Fitting a minibinder to a WYL domain

How can a small protein cover a surface that is oily in some places and charged in others? This site on a WYL domain-containing protein from Psychrobacter combines hydrophobic strands and helices with polar loops. A binder must bury nonpolar surface without stranding the polar groups it pulls out of water.

Target sequence: MNQLDRQDKTSFNQSRLGQWQDHLITLPSIVQAPKLDSDVLASIHQALLQHRQLQISYQKKWDDSVSEKRIYPRGLVFIDNMMYLTGFYPVEDHIDDNVLLKAHRNFAVNRITKAAVMDEPMPDWVERNAFTLKNLNKLGKLELNDGLEIRLVLKIQRYACQHLYERPLSSTQTITVIDDTWNEVRATVTNTQRLQDWLVSMSQLAVVIEPAQLKEVILKRLESGMKLYTK

Starting binder, 84 residues: MSKFFLYFPIYLSDSPYDPENRISVPVPPGASKEAIKKSIEDLKKAKEAVKKSYEDGNISEENYENLTQVIDFFISLLEDELKQ

Backbone model:
């Protein structure tokens, strides 16, 4: 079953959603920005400006349970319509930055149901150069995509291609017939995590031809998944 | 300086992968006061683009409201950072 797009409130979008439910297809998802709690945002704002620790109630994604966490907030990242609070779990002061980096965590702000600013200041080590947002990003800890434009070439089964005629990957998309089974899709797109997730989800029906670097990323993800199922 | 790393894209339509449907407003860590002022101006432009996208029927009312909340929040954060 194809995953439903996020519901749009317009009658045009509702009509498209109804149409989509009648077909076994995969489409790129619309990213709905979640509503954020104003009191949580205010507490995050205060904690960051005043260099204070933060107590949060955090709802886990997989089971919706809520846990209480004390954190050292370091900064905010906004990507793909999602806000993340990046920071550290409390840990005793340590010389070795690699040990301290193990306490790093990203929290989806829409899963923070409650936040309280603590009187305790953050320890000095949180402000070390190794833990700046720039260095955390360099180390891949923020899991950001640089958003580079790529010229995507995709080989896709013809029946899986039908929805791309209605909802193109980008304004530059072209579709050409290869043979009775396959189409070629070309489009300039931004190489985001969401694009890569969609390509993995389509891997039974579509193959990335270009760019080669993206093809290798998808291949590695598929290999990792296969190892889990065969071991 | 800055404790914020904004890697937008803000998605302006139902097709999140099209570069023309995105606005990016980077605020790199350690940004100067001049860079922060520019980021505020870019966020104001992003707010107008989100509004236009909603008026054109390219995003839902709920998405428009929630994106506007985020943009206003970051403008407020950056304005307060300038005061320090």
């Amino acid at each position: 079953m194809n995953q439903l797009d996020r519901q749009d409130k317009t009658s045009f979008n509702q009509s498209r959603l109804g149409q989509w439910q009648d077909h076994l297809i995969t489409l790129p998802s619309i990213v709905q920005a979640p509503k954020l709690d104003s009191d949580v945002l205010a507490s995050i704002h205060q904690a960051l400006l005043q260099h204070r620790q933060l107590q949060i109630s955090y709802q886990k994604k997989w089971d919706d349970s809520v846990s209480e966490k004390r954190i050292y907030p370091r900064g905010l990242v906004f990507i793909d319509n999602m806000m993340y609070l990046t920071g550290f779990y409390p840990v005793e002061d340590h010389i070795d930055d690699n040990v301290l980096l193990k306490a790093h965590r990203n929290f989806a702000v829409n899963r923070i149901t409650k936040a309280a600013v603590m009187d305790e200041p953050m320890p000095d080590w949180v402000e070390r150069n190794a833990f700046t947002l720039k260095n955390l990003n360099k180390l891949g800890k923020l899991e950001l995509n640089d958003g580079l434009e790529i010229r995507l070439v995709l080989k896709i089964q013809r029946y899986a291609c039908q929805h791309l005629y209605e909802r193109p990957l980008s304004s530059t998309q072209t579709i050409t017939v290869i043979d009775d089974t396959w189409n070629e899709v070309r489009a300039t797109v931004t190489n985001t995590q969401r694009l890569q997730d969609w390509l993995v989800s389509m891997s039974q029906l579509a193959v990335v031809i270009e760019p080669a670097q993206l093809k290798e990323v998808i291949l590695k993800r598929l290999e990792s998944g296969m190892k889990l199922y065969t071991k | 300086m800055s404790k914020f790393f904004l890697y937008f894209p803000i998605y302006l339509s139902d097709s999140p992968y099209d570069p023309e449907n995105r606005i990016s407003v980077p605020v790199p860590p350690g940004a100067s006061k001049e860079a922060i002022k520019k980021s505020i101006e870019d966020l104001k432009k992003a707010k107008e683009a989100v509004k236009k996208s909603y008026e054109d029927g390219n995003i839902s009312e709920e998405n428009y409201e929630n994106l506007t909340q985020v943009i206003d929040f970051f403008i407020s954060l950056l304005e307060d950072e300038l005061k320090q």

All structures and binding changes here come from a computer model judging predicted interfaces, and none is measured. Each step alters the baseline, the best design so far, and substitution positions always refer to the binder.

Step 1. What follows from E to A at position 20 and R to H at position 22? Loop residue E20 grazes target S171, while R22, on the second strand, rests against target T190.

Prediction: The modelled interaction is about as strong as before, and the baseline stays. A20 meets target L169 and H22 only brushes T190. Contacts gained and lost as the binder shifts may cancel.

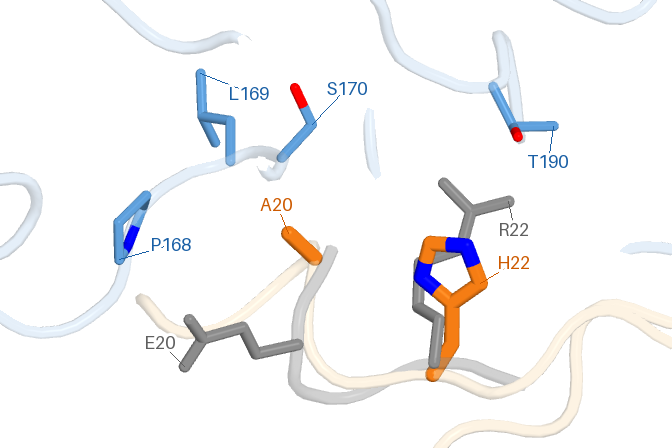
E to A at position 20 and R to H at position 22 near target L169 and T190, with old side chains gray, new ones orange and the target's blue. Dashes in these pictures mark polar contacts in a single prediction; the description keeps to bonds found in a majority of the models.

Step 2. How does the binder take S to E at position 15 and L to N at position 67? Loop residue S15 lightly touches target P168 and L169; L67, on the second helix, lies against target A33 and N81.

Prediction: The modelled interaction gets much weaker, so both are dropped. E15 grazes target V31, N67 hardly reaches the leucine's partners, and binder S60 loses its hydrogen bond to target Q32. A polar amide may fill this space poorly, though the glutamate could share the blame.

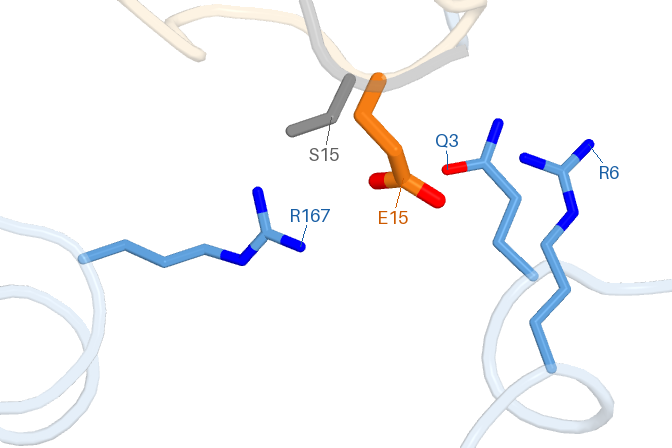
S to E at position 15, with target Q3, R6 and R167.

Step 3. What about Y to I at position 7 and Y to S at position 17? On the first strand, Y7 pairs its backbone with target F78. Loop residue Y17 does so with target T190 and leans on target R194 and L195.

Prediction: The pair comes out ahead and becomes the baseline. I7 lies against F78, S17 has no lasting partner, and binder L6 and F8 now make the backbone bonds to F78. The strand may sit better this way, but neither substitution can be credited alone.

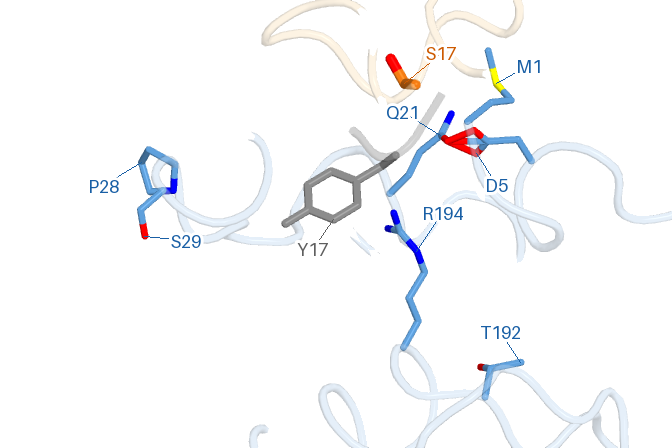
Y to S at position 17, with target residues including T192 and R194.

Step 4. What does V to L at position 70 do? This helix valine nestles against target F78 and M83.

Prediction: The modelled interaction weakens, and valine stays. L70 keeps F78 but trades M83 for target P34, while binder Q69 and F74 lose contacts. The longer side chain probably nudges the helix out of a close fit.

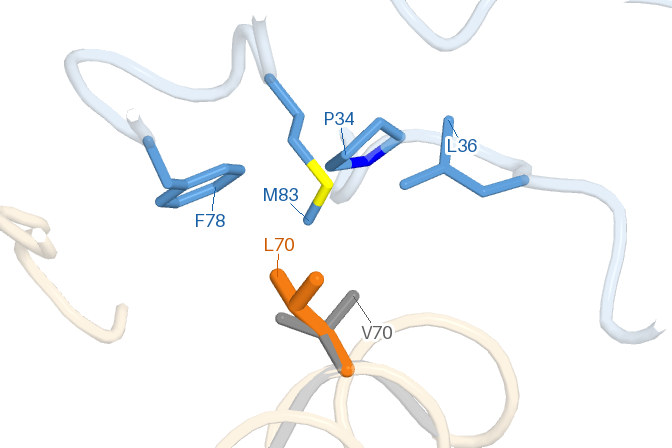
V to L at position 70, with target P34, L36, F78 and M83.

Step 5. How does I to F at position 10 fare? This strand isoleucine touches target F78.

Prediction: Little changes, and the baseline stands. F10 finds no consistent partner, so the added ring apparently buries nothing useful.

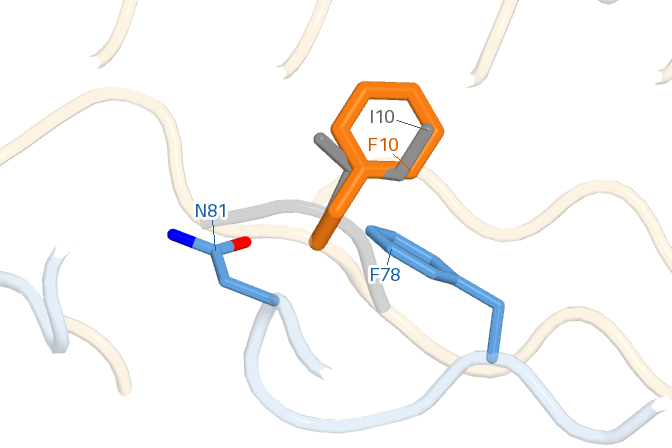
I to F at position 10, with target F78 and N81.

Step 6. What comes of K to E at position 3 and S to Q at position 17? Both sit in loops, K3 skimming target L133 and S17 lacking a regular partner.

Prediction: This variant falls behind and is set aside. E3 forms a salt bridge with target R74 and touches target T132 and L133, while Q17 stays unengaged. Binder F5 and L77 lose hydrophobic contacts, which may outweigh the new charge pair.

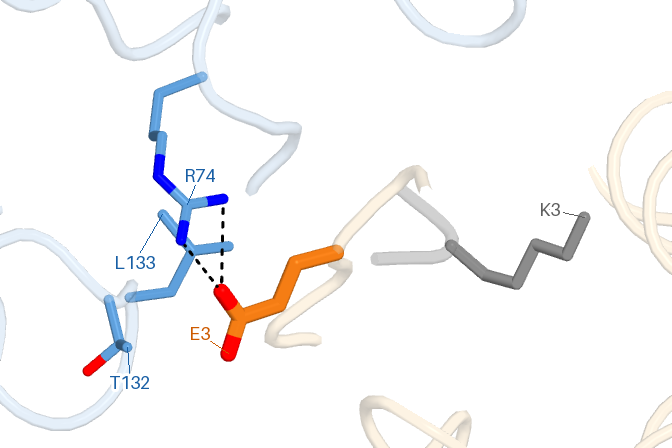
K to E at position 3, with target R74, T132 and L133.

Step 7. Consider F to K at position 8 and F to L at position 73: what happens? Strand residue F8 bonds to the backbone of target F78 and touches target I79. Helix residue F73 lies among target L41, H45, L76 and M83.

Prediction: The design comes out far behind and is discarded. The model cannot place it reliably, so its contacts are unknown. Putting a charge beside oily residues or shrinking a well-buried ring could each be responsible.

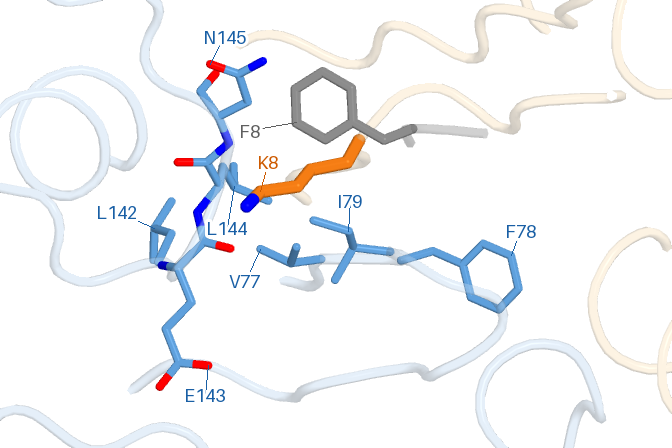
F to K at position 8, overlaid on the baseline near target V77, F78 and I79.

Step 8. What is the effect of I to F at position 7 and N to E at position 63? I7 contacts target F78. Helix residue N63 touches target Q32 and hydrogen bonds to the backbone of target A33.

Prediction: The modelled interaction gets weaker, and neither is kept. F7 only grazes F78, and E63 retains Q32 but loses the bond. Glutamate lacks asparagine's hydrogen bond donor, a plausible cost that this pairing cannot isolate.

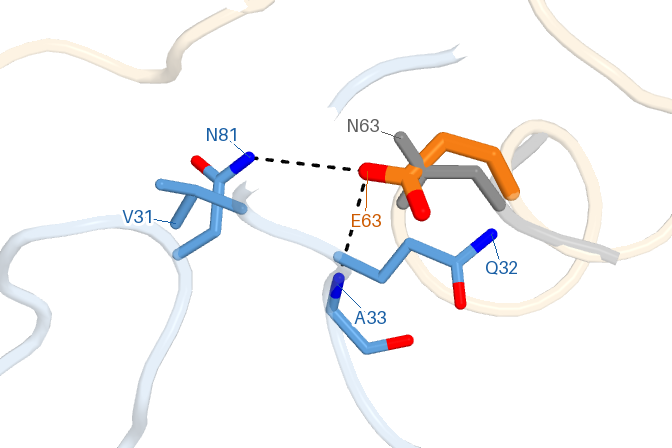
N to E at position 63, with target Q32, A33 and N81.

Step 9. Where does F to W at position 4 lead, together with V to L at position 70? Loop residue F4 touches target L48 and pairs its backbone with target L76; V70 meets target F78 and M83.

Prediction: A much weaker modelled interaction leaves the baseline in place. W4 keeps L48 but loses the backbone bond, and L70 again swaps M83 for target P34. The drop exceeds step 4's, suggesting that the bulky tryptophan adds its own penalty.

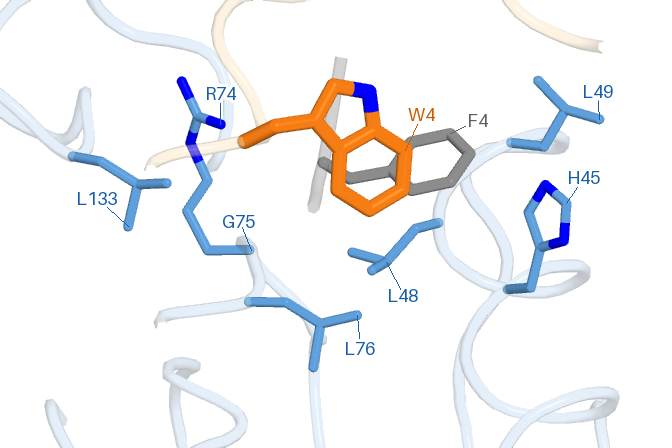
F to W at position 4, with target L48, L49 and L76.

Step 10. And F to L at position 4 with S to E at position 17? F4 engages target L48 and L76, while S17 is free.

Prediction: The result is roughly level, so neither carries forward. L4 rests on L76 and E17 just reaches target R194. Leucine preserves the oily character, and the opposite charges probably meet too loosely to matter.

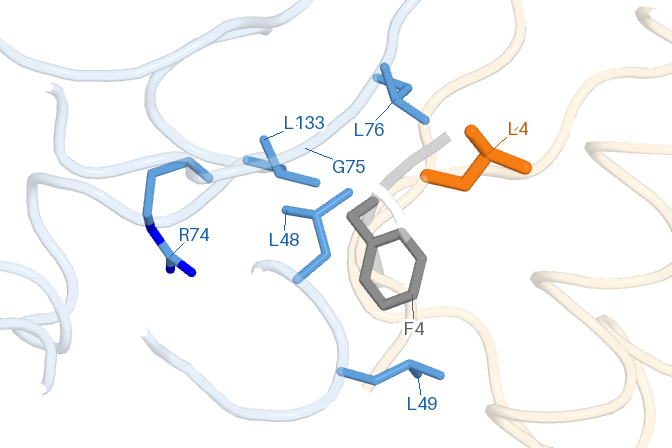
F to L at position 4, with target L48, L49 and L76.

Step 11. What happens with E to G at position 62 and F to D at position 74? Both are helix residues, E62 brushing target Q32 and F74 sitting against target L76, F78 and M83.

Prediction: The variant trails far behind, with no dependable docking, and is dropped. Burying aspartate's charge in a hydrophobic patch is likely costly, though glycine may also destabilize the helix.

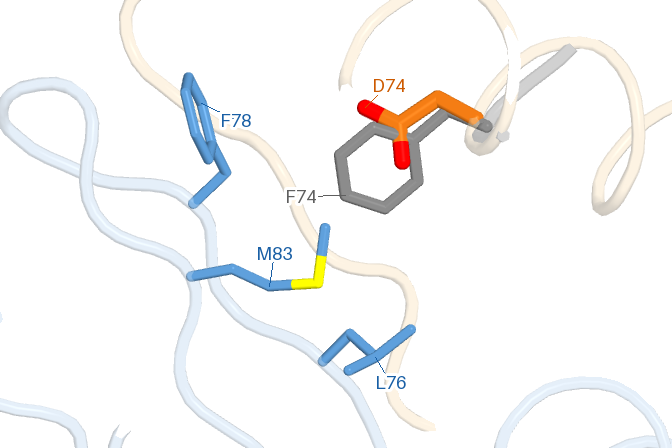
F to D at position 74, overlaid on the baseline near target L76, F78 and M83.

Step 12. What does F to L at position 4 do alone? F4 still contacts target L48 and the backbone of target L76.

Prediction: Modelled strength holds about steady, and F4 remains. This time L4 settles against target L133, suggesting that leucine can find more than one oily partner here.

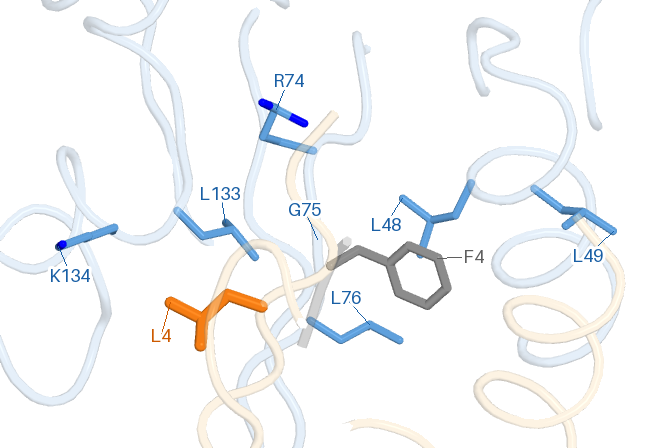
F to L at position 4, with target L48, L76 and L133.

Step 13. How about R to A at position 22? In this baseline, the strand arginine has no persistent target partner.

Prediction: It is essentially a tie, and R22 stays. Alanine makes no lasting contact either, so there is presumably little to lose.

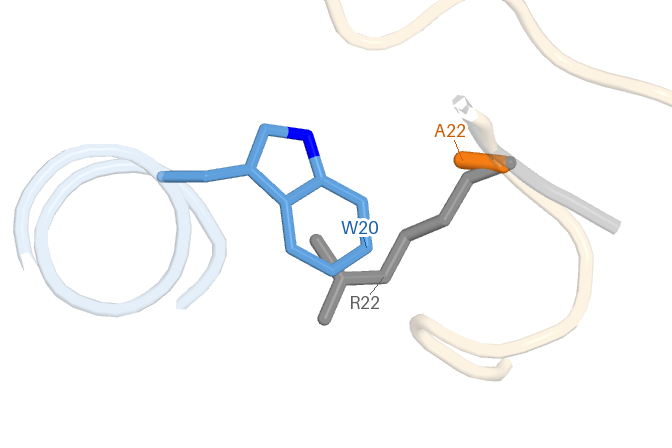
R to A at position 22, with target W20.

Step 14. What results from P to R at position 9? This first-strand proline lightly touches target D80 and N81.

Prediction: The modelled interaction gets much stronger, making this the baseline. R9 pairs its backbone with target F78, lies along target I79, hydrogen bonds to the backbone of target E143 and forms a salt bridge with target D146. The strand realigns: binder L6 and F8 give up their F78 bonds, F5 pairs with target R74, and K3 gains a salt bridge to target E127. Arginine supplies the backbone NH that proline lacks, plus a positive charge beside an acidic loop, and both probably help.

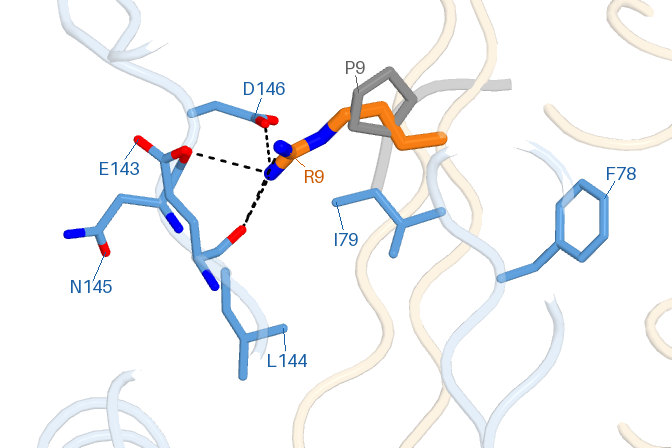
P to R at position 9, with target F78, I79, E143 and D146.

Step 15. What of I to M at position 7? I7 now pairs its backbone with target L76 and F78 and touches target V77 and L144.

Prediction: Neither comes out ahead, so I7 stays. M7 keeps those contacts and adds target E143, while binder K3 loses its salt bridge. The preserved backbone pairing may matter more than side-chain shape.

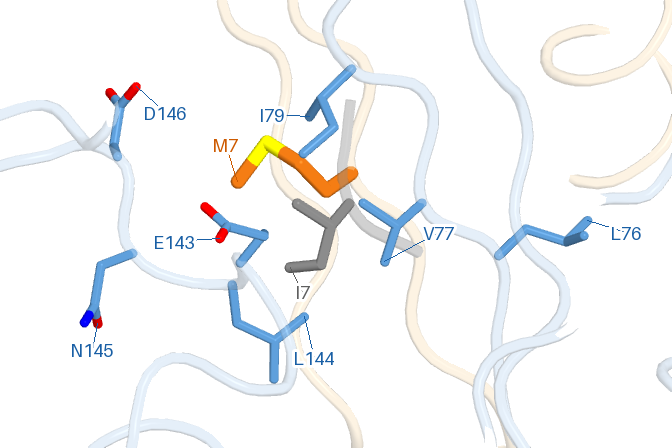
I to M at position 7, with target L76, V77, E143 and L144.

Step 16. How do L to F at position 6 and I to R at position 10 play out? These strand residues lie against target L76 and F78, respectively.

Prediction: The modelled interaction weakens sharply, and both are discarded. F6 bonds to the L76 backbone, R10 lands beside target R194, and binder K3 loses target H51 and E127. Repulsion between the arginines is a likely cost, although the larger ring may also displace the strand.

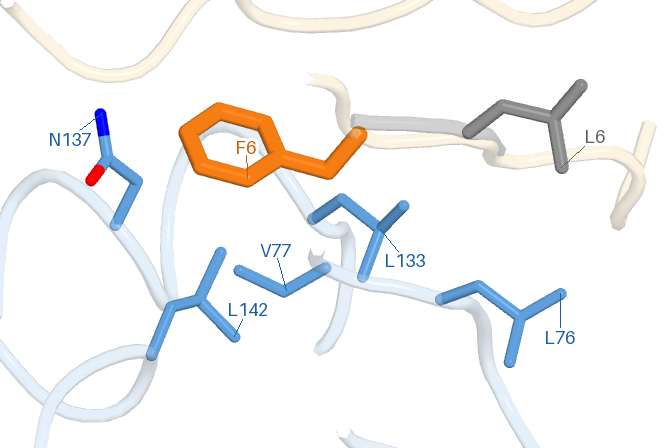
L to F at position 6, with target L76, V77 and L133.

Step 17. What does I to Y at position 7 bring? I7 contacts target V77 and L144, with backbone bonds to target L76 and F78.

Prediction: The two finish about even, and I7 is retained. Y7 keeps those contacts and adds target I79 and L133, while binder D18 loses a backbone bond to target L169. Position 7 seems to accept varied, largely nonpolar side chains in this alignment.

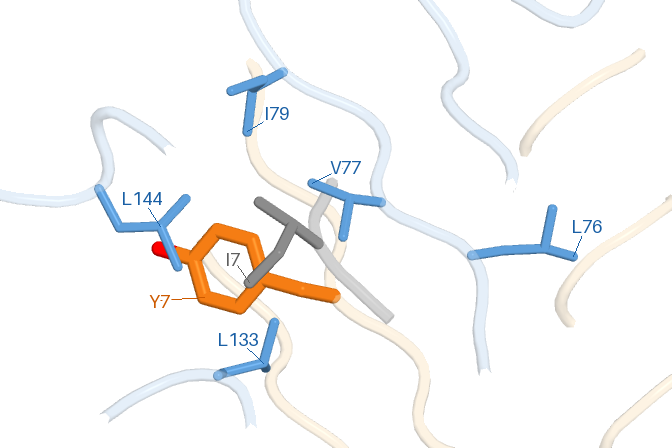
I to Y at position 7, with target V77, I79, L133 and L144.

The best design overall comes from step 14, with a confidently modelled interface and far stronger predicted binding than the start. It carries Y to I at position 7, P to R at position 9 and Y to S at position 17.

Final sequence: MSKFFLIFRIYLSDSPSDPENRISVPVPPGASKEAIKKSIEDLKKAKEAVKKSYEDGNISEENYENLTQVIDFFISLLEDELKQ

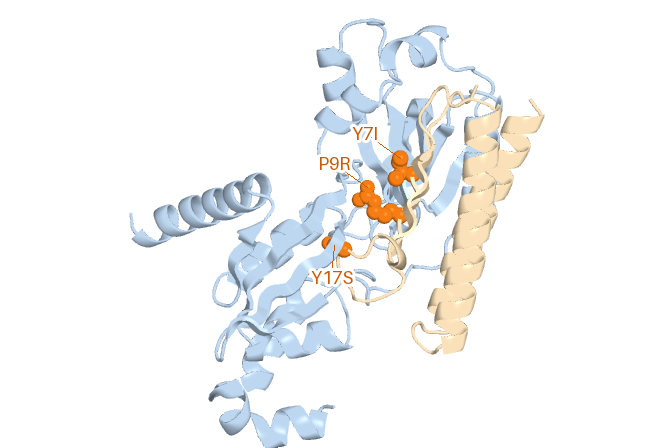
The final complex, target pale blue and binder pale orange, with changed side chains as orange spheres.

What does this target want? The predictions favor a binder strand whose positions 5, 7 and 9 pair with the backbone of target R74, L76 and F78. Arginine in place of proline at position 9, reaching target D146, is the clearest gain. Position 7 accepts I, M or Y, and position 4 accepts F or L.

On the binder's helix, the predictions favor compact valine at position 70, beside target F78 and M83. Evidence from paired substitutions also supports keeping aromatic rings at positions 8, 73 and 74, leucine at 67 and a hydrogen bond donor at 63. They argue against extra bulk at 70, tryptophan at 4, charges in the hydrophobic patch and a positive side chain at 10 near target R194.